# Side-chain replacements in a minibinder against bacterial acylphosphatase

The target was a bacterial acylphosphatase: MNARSIIVTGRVQGVGFRWFVLRRAKSLGLTGWVRNLPDGSVEVWAEGKEDILESLESLLKDGPSGSMVREVQSRKTQGTGRYHDFDITY

The starting binder was: MELTKEEVLAKLDFLFDYAFESRNDKDAVRVILEIIEELYRRYFAKGDDGFSADEIKEFKRGERRLERLLE

The two are predicted to dock like this:
Amino acid sequence: MNARSIIVTGRVQGVGFRWFVLRRAKSLGLTGWVRNLPDGSVEVWAEGKEDILESLESLLKDGPSGSMVREVQSRKTQGTGRYHDFDITY
Amino acid sequence: MELTKEEVLAKLDFLFDYAFESRNDKDAVRVILEIIEELYRRYFAKGDDGFSADEIKEFKRGERRLERLLE
């Protein structure tokens, strides 16, 4: 099982970004979570098939209306298999 | 004009985070939670234009988190 640890920078907090990620990840059948970081970025942990994870990462570059994505930084890692849904965390 | 679904979600994204950041001021948390709950009543539970079950579940998780700050 594959996973991605993703950091999204830009104007991405308080603009509905976490809900955008939630909708896209669930639609793709991915599990994991999304949260805001204190530095103003958004962190995503997603588990699933590699090609599906690549699709999510590509979608994050667009973001919701009102956001401005500067950079999507991604790290490939091993999935845990412990997530059964995709949630917003804090 | 009526807010779009995306605009409502953006407002909720901001308000949930702002309420949590205000956690040392329970009066502020209470006021912000009331605003959040009004948005829910106006936009979430409406027929064909309503929010999905997943979105409602996530809203209720956020609501419960803030309610615990007031306990």

All structures and changes in binding described here were predicted by computation, and none was confirmed by measurement.

## D17→Q

The first mutant carried D17→Q in binder helix 1, where the aspartate had only grazed target R18 and N36. Its predicted affinity rose far above that of the starting design, and it became the reference, the design on which subsequent mutants were built and judged.

The glutamine hydrogen-bonded to target R18 and N36 and lay against N36 and Y90, probably owing to its longer reach. Binder F16, F20 and R61 gained packing on target W19, Y90 and D87, respectively, while target G14 lost a hydrogen bond to binder D13 and its contact with binder F14.

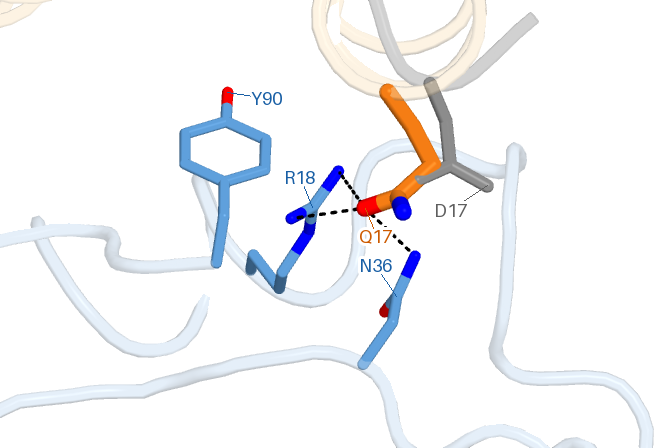
D17→Q beside target R18, N36 and Y90, with the old side chain in gray, the new one in orange and target residues in blue. Each close-up shows one of several predicted models, with close polar atoms joined by dashes; the text follows the consensus of the predictions, so the two can differ.

## D13→R

D13→R replaced a helix 1 aspartate that hydrogen-bonded to the backbone of target V15, G16 and F17 and formed a salt bridge with target R18. The mutant was predicted to bind far more weakly than the reference.

No reliable bound arrangement emerged. A small carboxylate suits a row of backbone NH groups next to a positive charge, whereas arginine presumably crowded this site and repelled target R18.

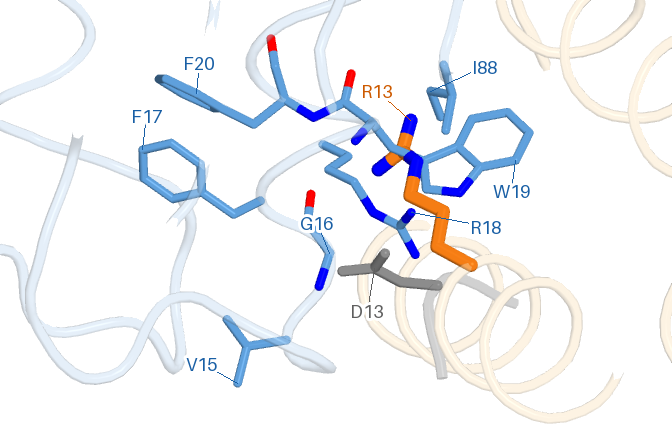
D13→R superimposed on the reference pose, with target V15, G16, F17, R18 and W19.

## K5→L

K5→L removed a helix 1 lysine that sat near the similarly charged target R23. The modelled interface was about as favorable as that of the reference, which was kept.

The leucine scarcely reached target R23, and binder R61 gained a salt bridge to target D85. The original repulsion had apparently cost little.

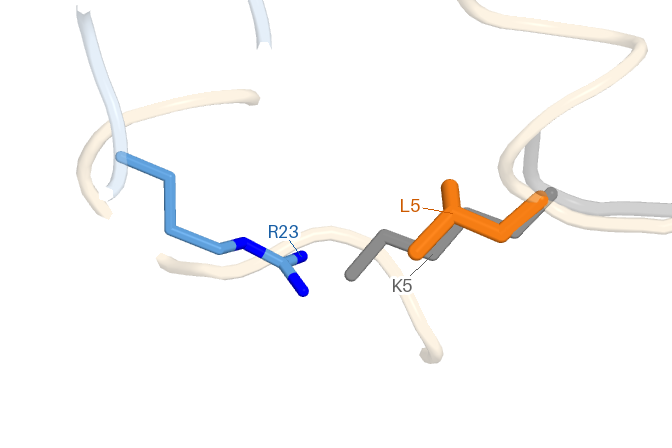
K5→L beside target R23.

## R65→I

In helix 3, R65→I replaced an arginine that rested on target Y90. The replacement improved predicted binding and was carried forward.

The isoleucine also rested on target Y90, although binder Q17 no longer did. The contacts alone did not explain the gain, but a compact hydrocarbon may have covered the ring at less cost than a flexible, charged side chain.

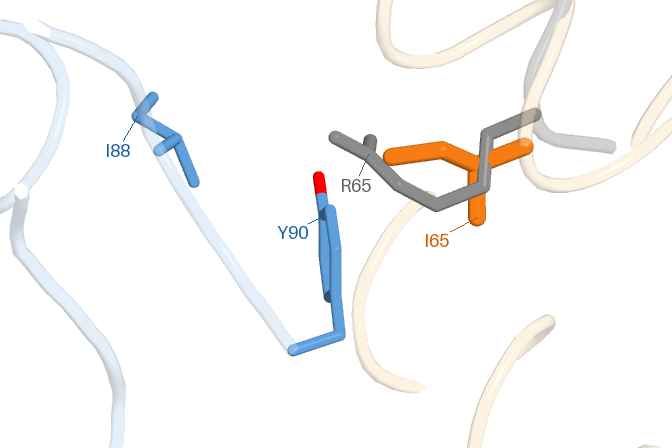
R65→I with target I88 and Y90.

## K5→L, L9→F, S52→T and E55→D

This mutant combined K5→L and L9→F in helix 1, S52→T in a loop and E55→D in helix 3. Binder K5 had lain near target R23, L9 had touched target W19, and S52 had lacked a stable partner, while E55 had touched W19 and paired with R23. The computed interaction was strengthened, and all four replacements entered the reference.

Binder F9 spanned target W19 and R23, D55 packed against R23 and kept the salt bridge, and L5 and T52 brushed the same arginine. Binder E6 gained hydrogen bonds to target S65, and binder L12 met target W19. The broad aromatic ring plausibly helped, but no single replacement could be credited, and K5→L alone had made little difference.

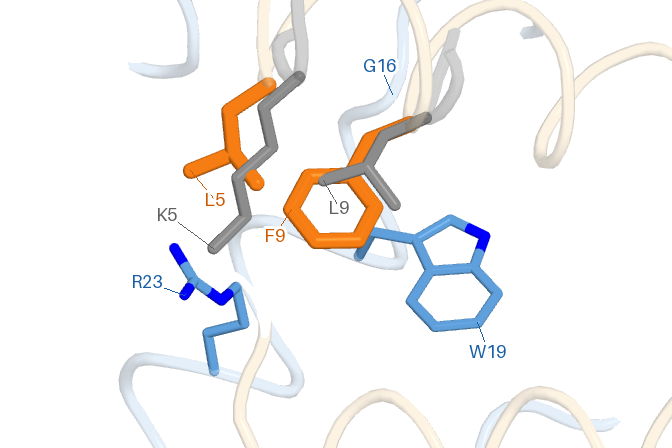
L9→F and K5→L with target G16, W19 and R23.

## G62→P

G62→P changed a helix 3 glycine that had no lasting contact with the target. Predicted affinity was far lower than that of the reference.

The proline and binder F59 both reached target W19, but binder F16 left target Y90, and binder E58 took over from D54 against target K26. Proline lacks the backbone NH that helical hydrogen bonding requires, so distortion of the helix probably outweighed the added contacts.

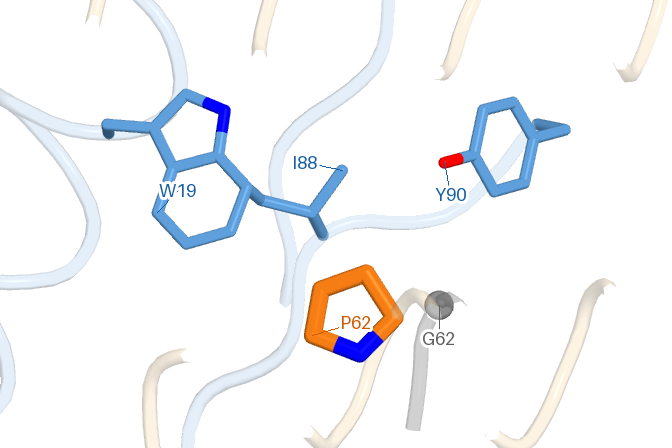
G62→P with target W19, I88 and Y90.

## R61→K

R61→K altered a helix 3 arginine that lay against target D87, formed a salt bridge with it and hydrogen-bonded to the backbone of target I88. With lysine here, the expected affinity fell.

The lysine formed salt bridges with target D85 and D87 but lost the packing and the backbone bond. Charge alone thus seemed a poor substitute for the flat guanidinium group and its several hydrogen-bond donors.

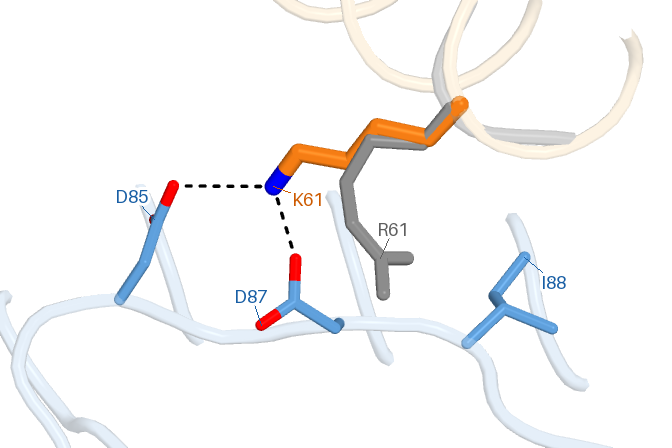
R61→K with target D85, D87 and I88.

## E6→Y, A10→Q, G50→Y and D55→L

E6→Y and A10→Q in helix 1 were joined by G50→Y in a loop and D55→L in helix 3. Binder E6 had hydrogen-bonded to target S65, A10 had touched target V15, G50 had skimmed target R23, and D55 had paired with that arginine. This mutant was a far weaker predicted binder than the reference.

Binder Y6 lay on target P64 and S65, while Q10 kept the V15 contact and bonded to the S65 backbone. Binder Y50 found no steady partner, and L55 met target W19 instead of R23. The lost salt bridge was a plausible cause, although the four effects could not be separated.

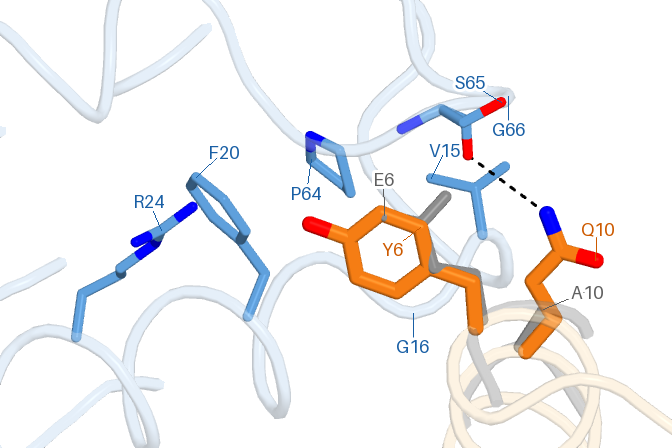
E6→Y and A10→Q with target V15, P64, S65 and their neighbors.

## K46→P

K46→P fell in a binder loop, at a position with no persistent target contact. The computed interface was roughly equal to that of the reference, and the replacement was not retained.

The proline likewise had no target partner, and the loop apparently accommodated its restricted backbone.

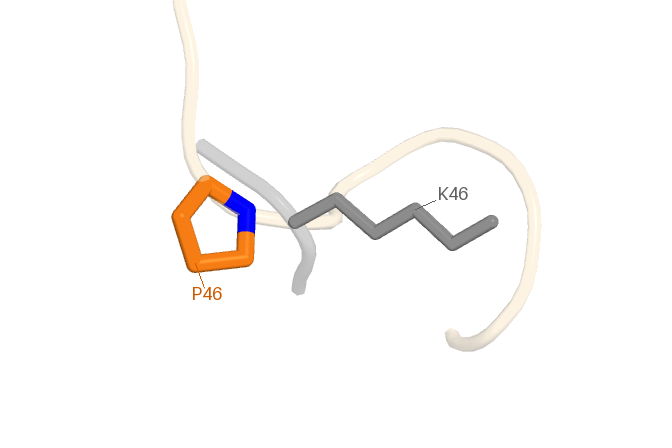
K46→P, with no target residue near enough to be drawn.

## E38→D

E38→D shortened a helix 2 glutamate that did not engage the target. It left predicted binding essentially unmoved, and the reference stood.

The aspartate also stayed out of the interface, which probably explained the lack of effect.

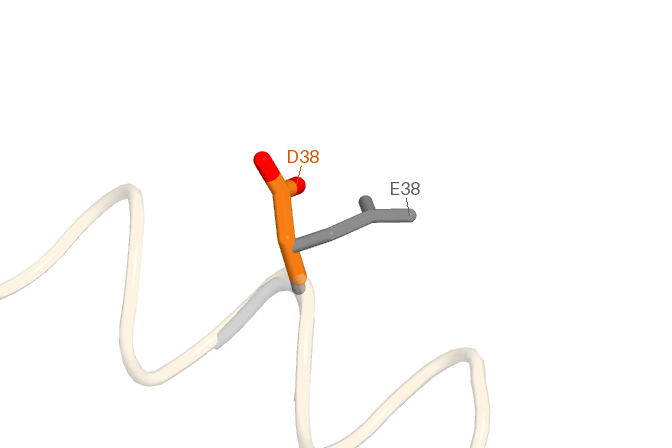
E38→D, with no target residue within drawing range.

## D55→Y

D55→Y replaced the helix 3 aspartate that packed against target R23 and formed a salt bridge with it. In this mutant, the modelled interaction was greatly weakened.

The tyrosine touched target W19, L22 and R23, but the salt bridge disappeared and binder F9 lost its hold on R23. Wider packing apparently could not repay those losses.

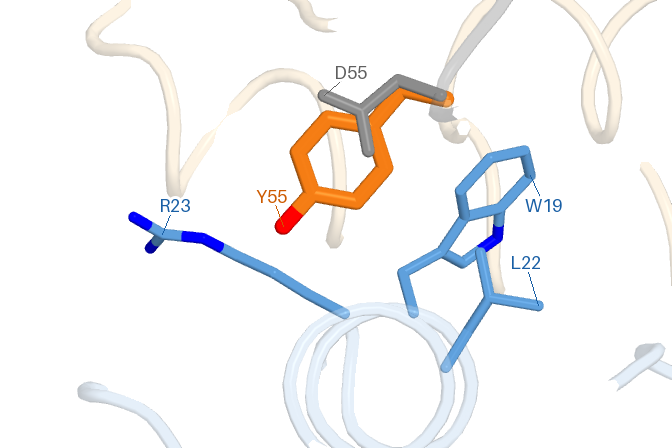
D55→Y with target W19, L22 and R23.

## L5→Q, E6→D, A10→L and R61→Y

L5→Q, E6→D and A10→L changed helix 1 residues that had, respectively, grazed target R23, bonded to S65 and rested on V15. They came with R61→Y, at the helix 3 partner of target D87 and I88. Computed affinity was much lower than that of the reference.

The binder could not be placed with confidence, so no contacts were available to explain the result. Loss of the arginine's bonds and crowding at binder position 10 were both possible causes.

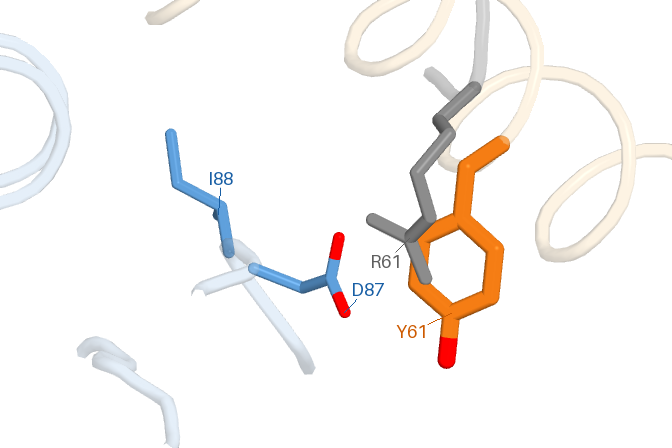
R61→Y with target D87 and I88.

## L39→I

L39→I exchanged a helix 2 leucine, which had no regular target contact, for its isomer. Predicted affinity held about steady, and the reference was unchanged.

The isoleucine made no such contact either, and the helix seemed to tolerate the altered branching.

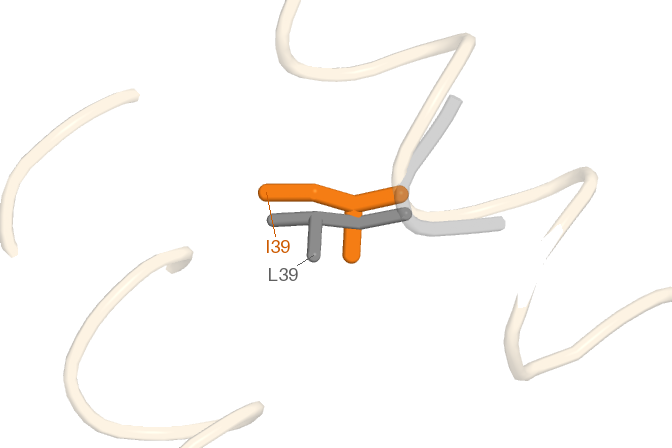
L39→I, with no target residue close enough to appear.

## Q17→T, F20→M, D55→E and E67→K

Q17→T and F20→M in helix 1 accompanied D55→E and E67→K in helix 3. Binder Q17 had bonded to and packed against target R18 and N36, F20 had lain on target Y90, D55 had paired with target R23, and E67 had lacked a partner. The mutant was modelled as a far weaker binder than the reference.

Binder T17 kept the hydrogen bonds without the packing, M20 still met target Y90, and E55 kept the salt bridge. Binder F9 and L12 lost contact with target R23 and W19, respectively, while new contacts formed at target G14 and K26. Looser packing may have been responsible, but no one replacement could be blamed.

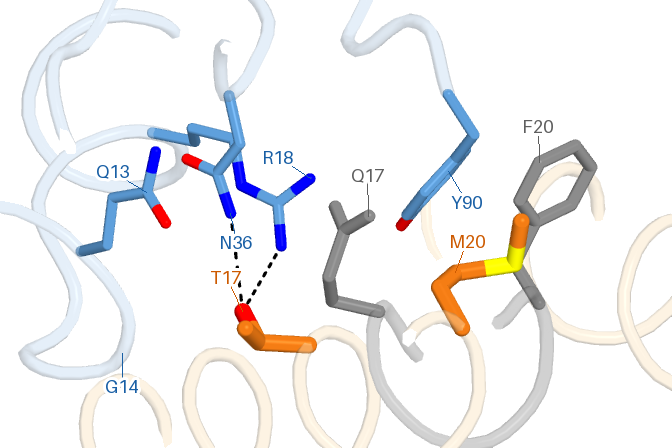
Q17→T and F20→M with target G14, R18, N36 and Y90.

## F9→D

F9→D removed the helix 1 ring that lay across target W19 and R23. The predicted interface was poorer than that of the reference.

The aspartate still touched target W19 and gained a salt bridge to R23, while binder D13 lost its packing on W19. The new ion pair was probably worth less than a nonpolar surface against the tryptophan.

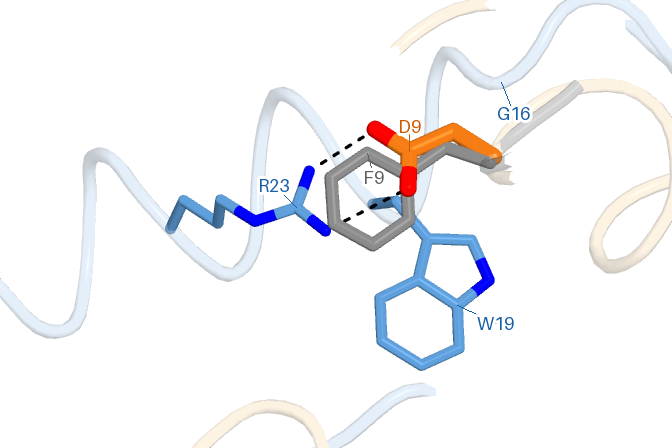
F9→D with target G16, W19 and R23.

## L5→A, D13→Q, F20→Y and E58→D

L5→A, D13→Q and F20→Y in helix 1 were combined with E58→D in helix 3. Binder L5 had brushed target R23, D13 had gripped the target segment from G14 to W19, and F20 had touched target Y90. Binder E58 had packed among target W19, L22 and I88 and bonded to the I88 backbone. Together, the replacements severely impaired predicted binding.

No dependable complex was obtained. Loss of the carboxylate at binder position 13 was a likely contributor, given the similar result with D13→R, although it was not isolated here.

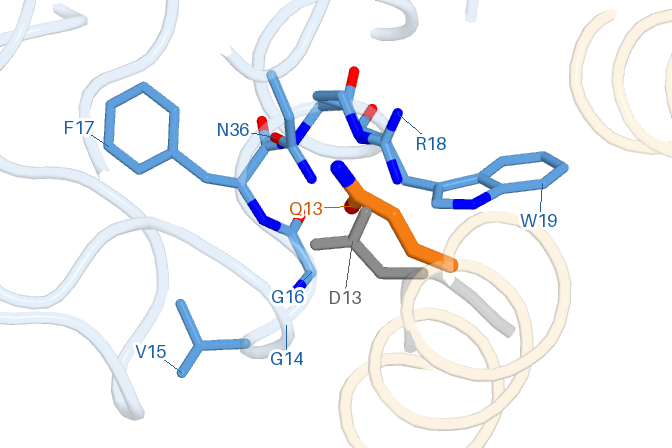
D13→Q superimposed on the reference pose, with target G14 to W19 and N36.

## The resulting design and the preferences of the target

The best design carried K5→L, L9→F, D17→Q, S52→T, E55→D and R65→I. Its interface was modelled with confidence, and its predicted binding far exceeded that of the starting design.

Its sequence was: MELTLEEVFAKLDFLFQYAFESRNDKDAVRVILEIIEELYRRYFAKGDDGFTADDIKEFKRGERILERLLE

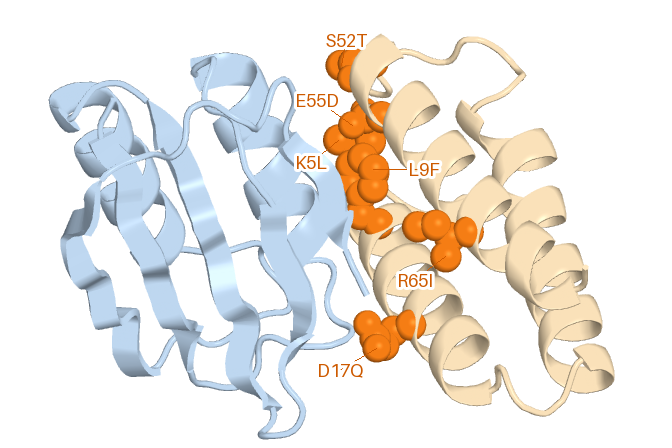
The final complex, with the target in pale blue, the binder in pale orange and the side chains that differ from the start as orange spheres.

In binder helix 1, the predictions favored an aspartate at position 13 against the target's V15–F17 backbone and R18, and a glutamine at 17 to reach target R18 and N36. Nonpolar side chains at 9, 12, 16 and 20 covered target W19 and Y90. Binder E6 and A10 met target S65 and V15, but neither was varied alone.

In helix 3, they favored an acidic residue at 55 for target R23, arginine at 61 for target D87 and the I88 backbone, and isoleucine over arginine at 65 for target Y90. Binder E58 spanned target W19, L22 and I88, although its separate contribution was untested.

The predictions argued against arginine at binder position 13, aspartate at 9, tyrosine at 55, lysine at 61 and proline within the helix at 62. Replacements away from the interface changed little, and added contacts did not improve predicted binding when they came at the expense of these anchors.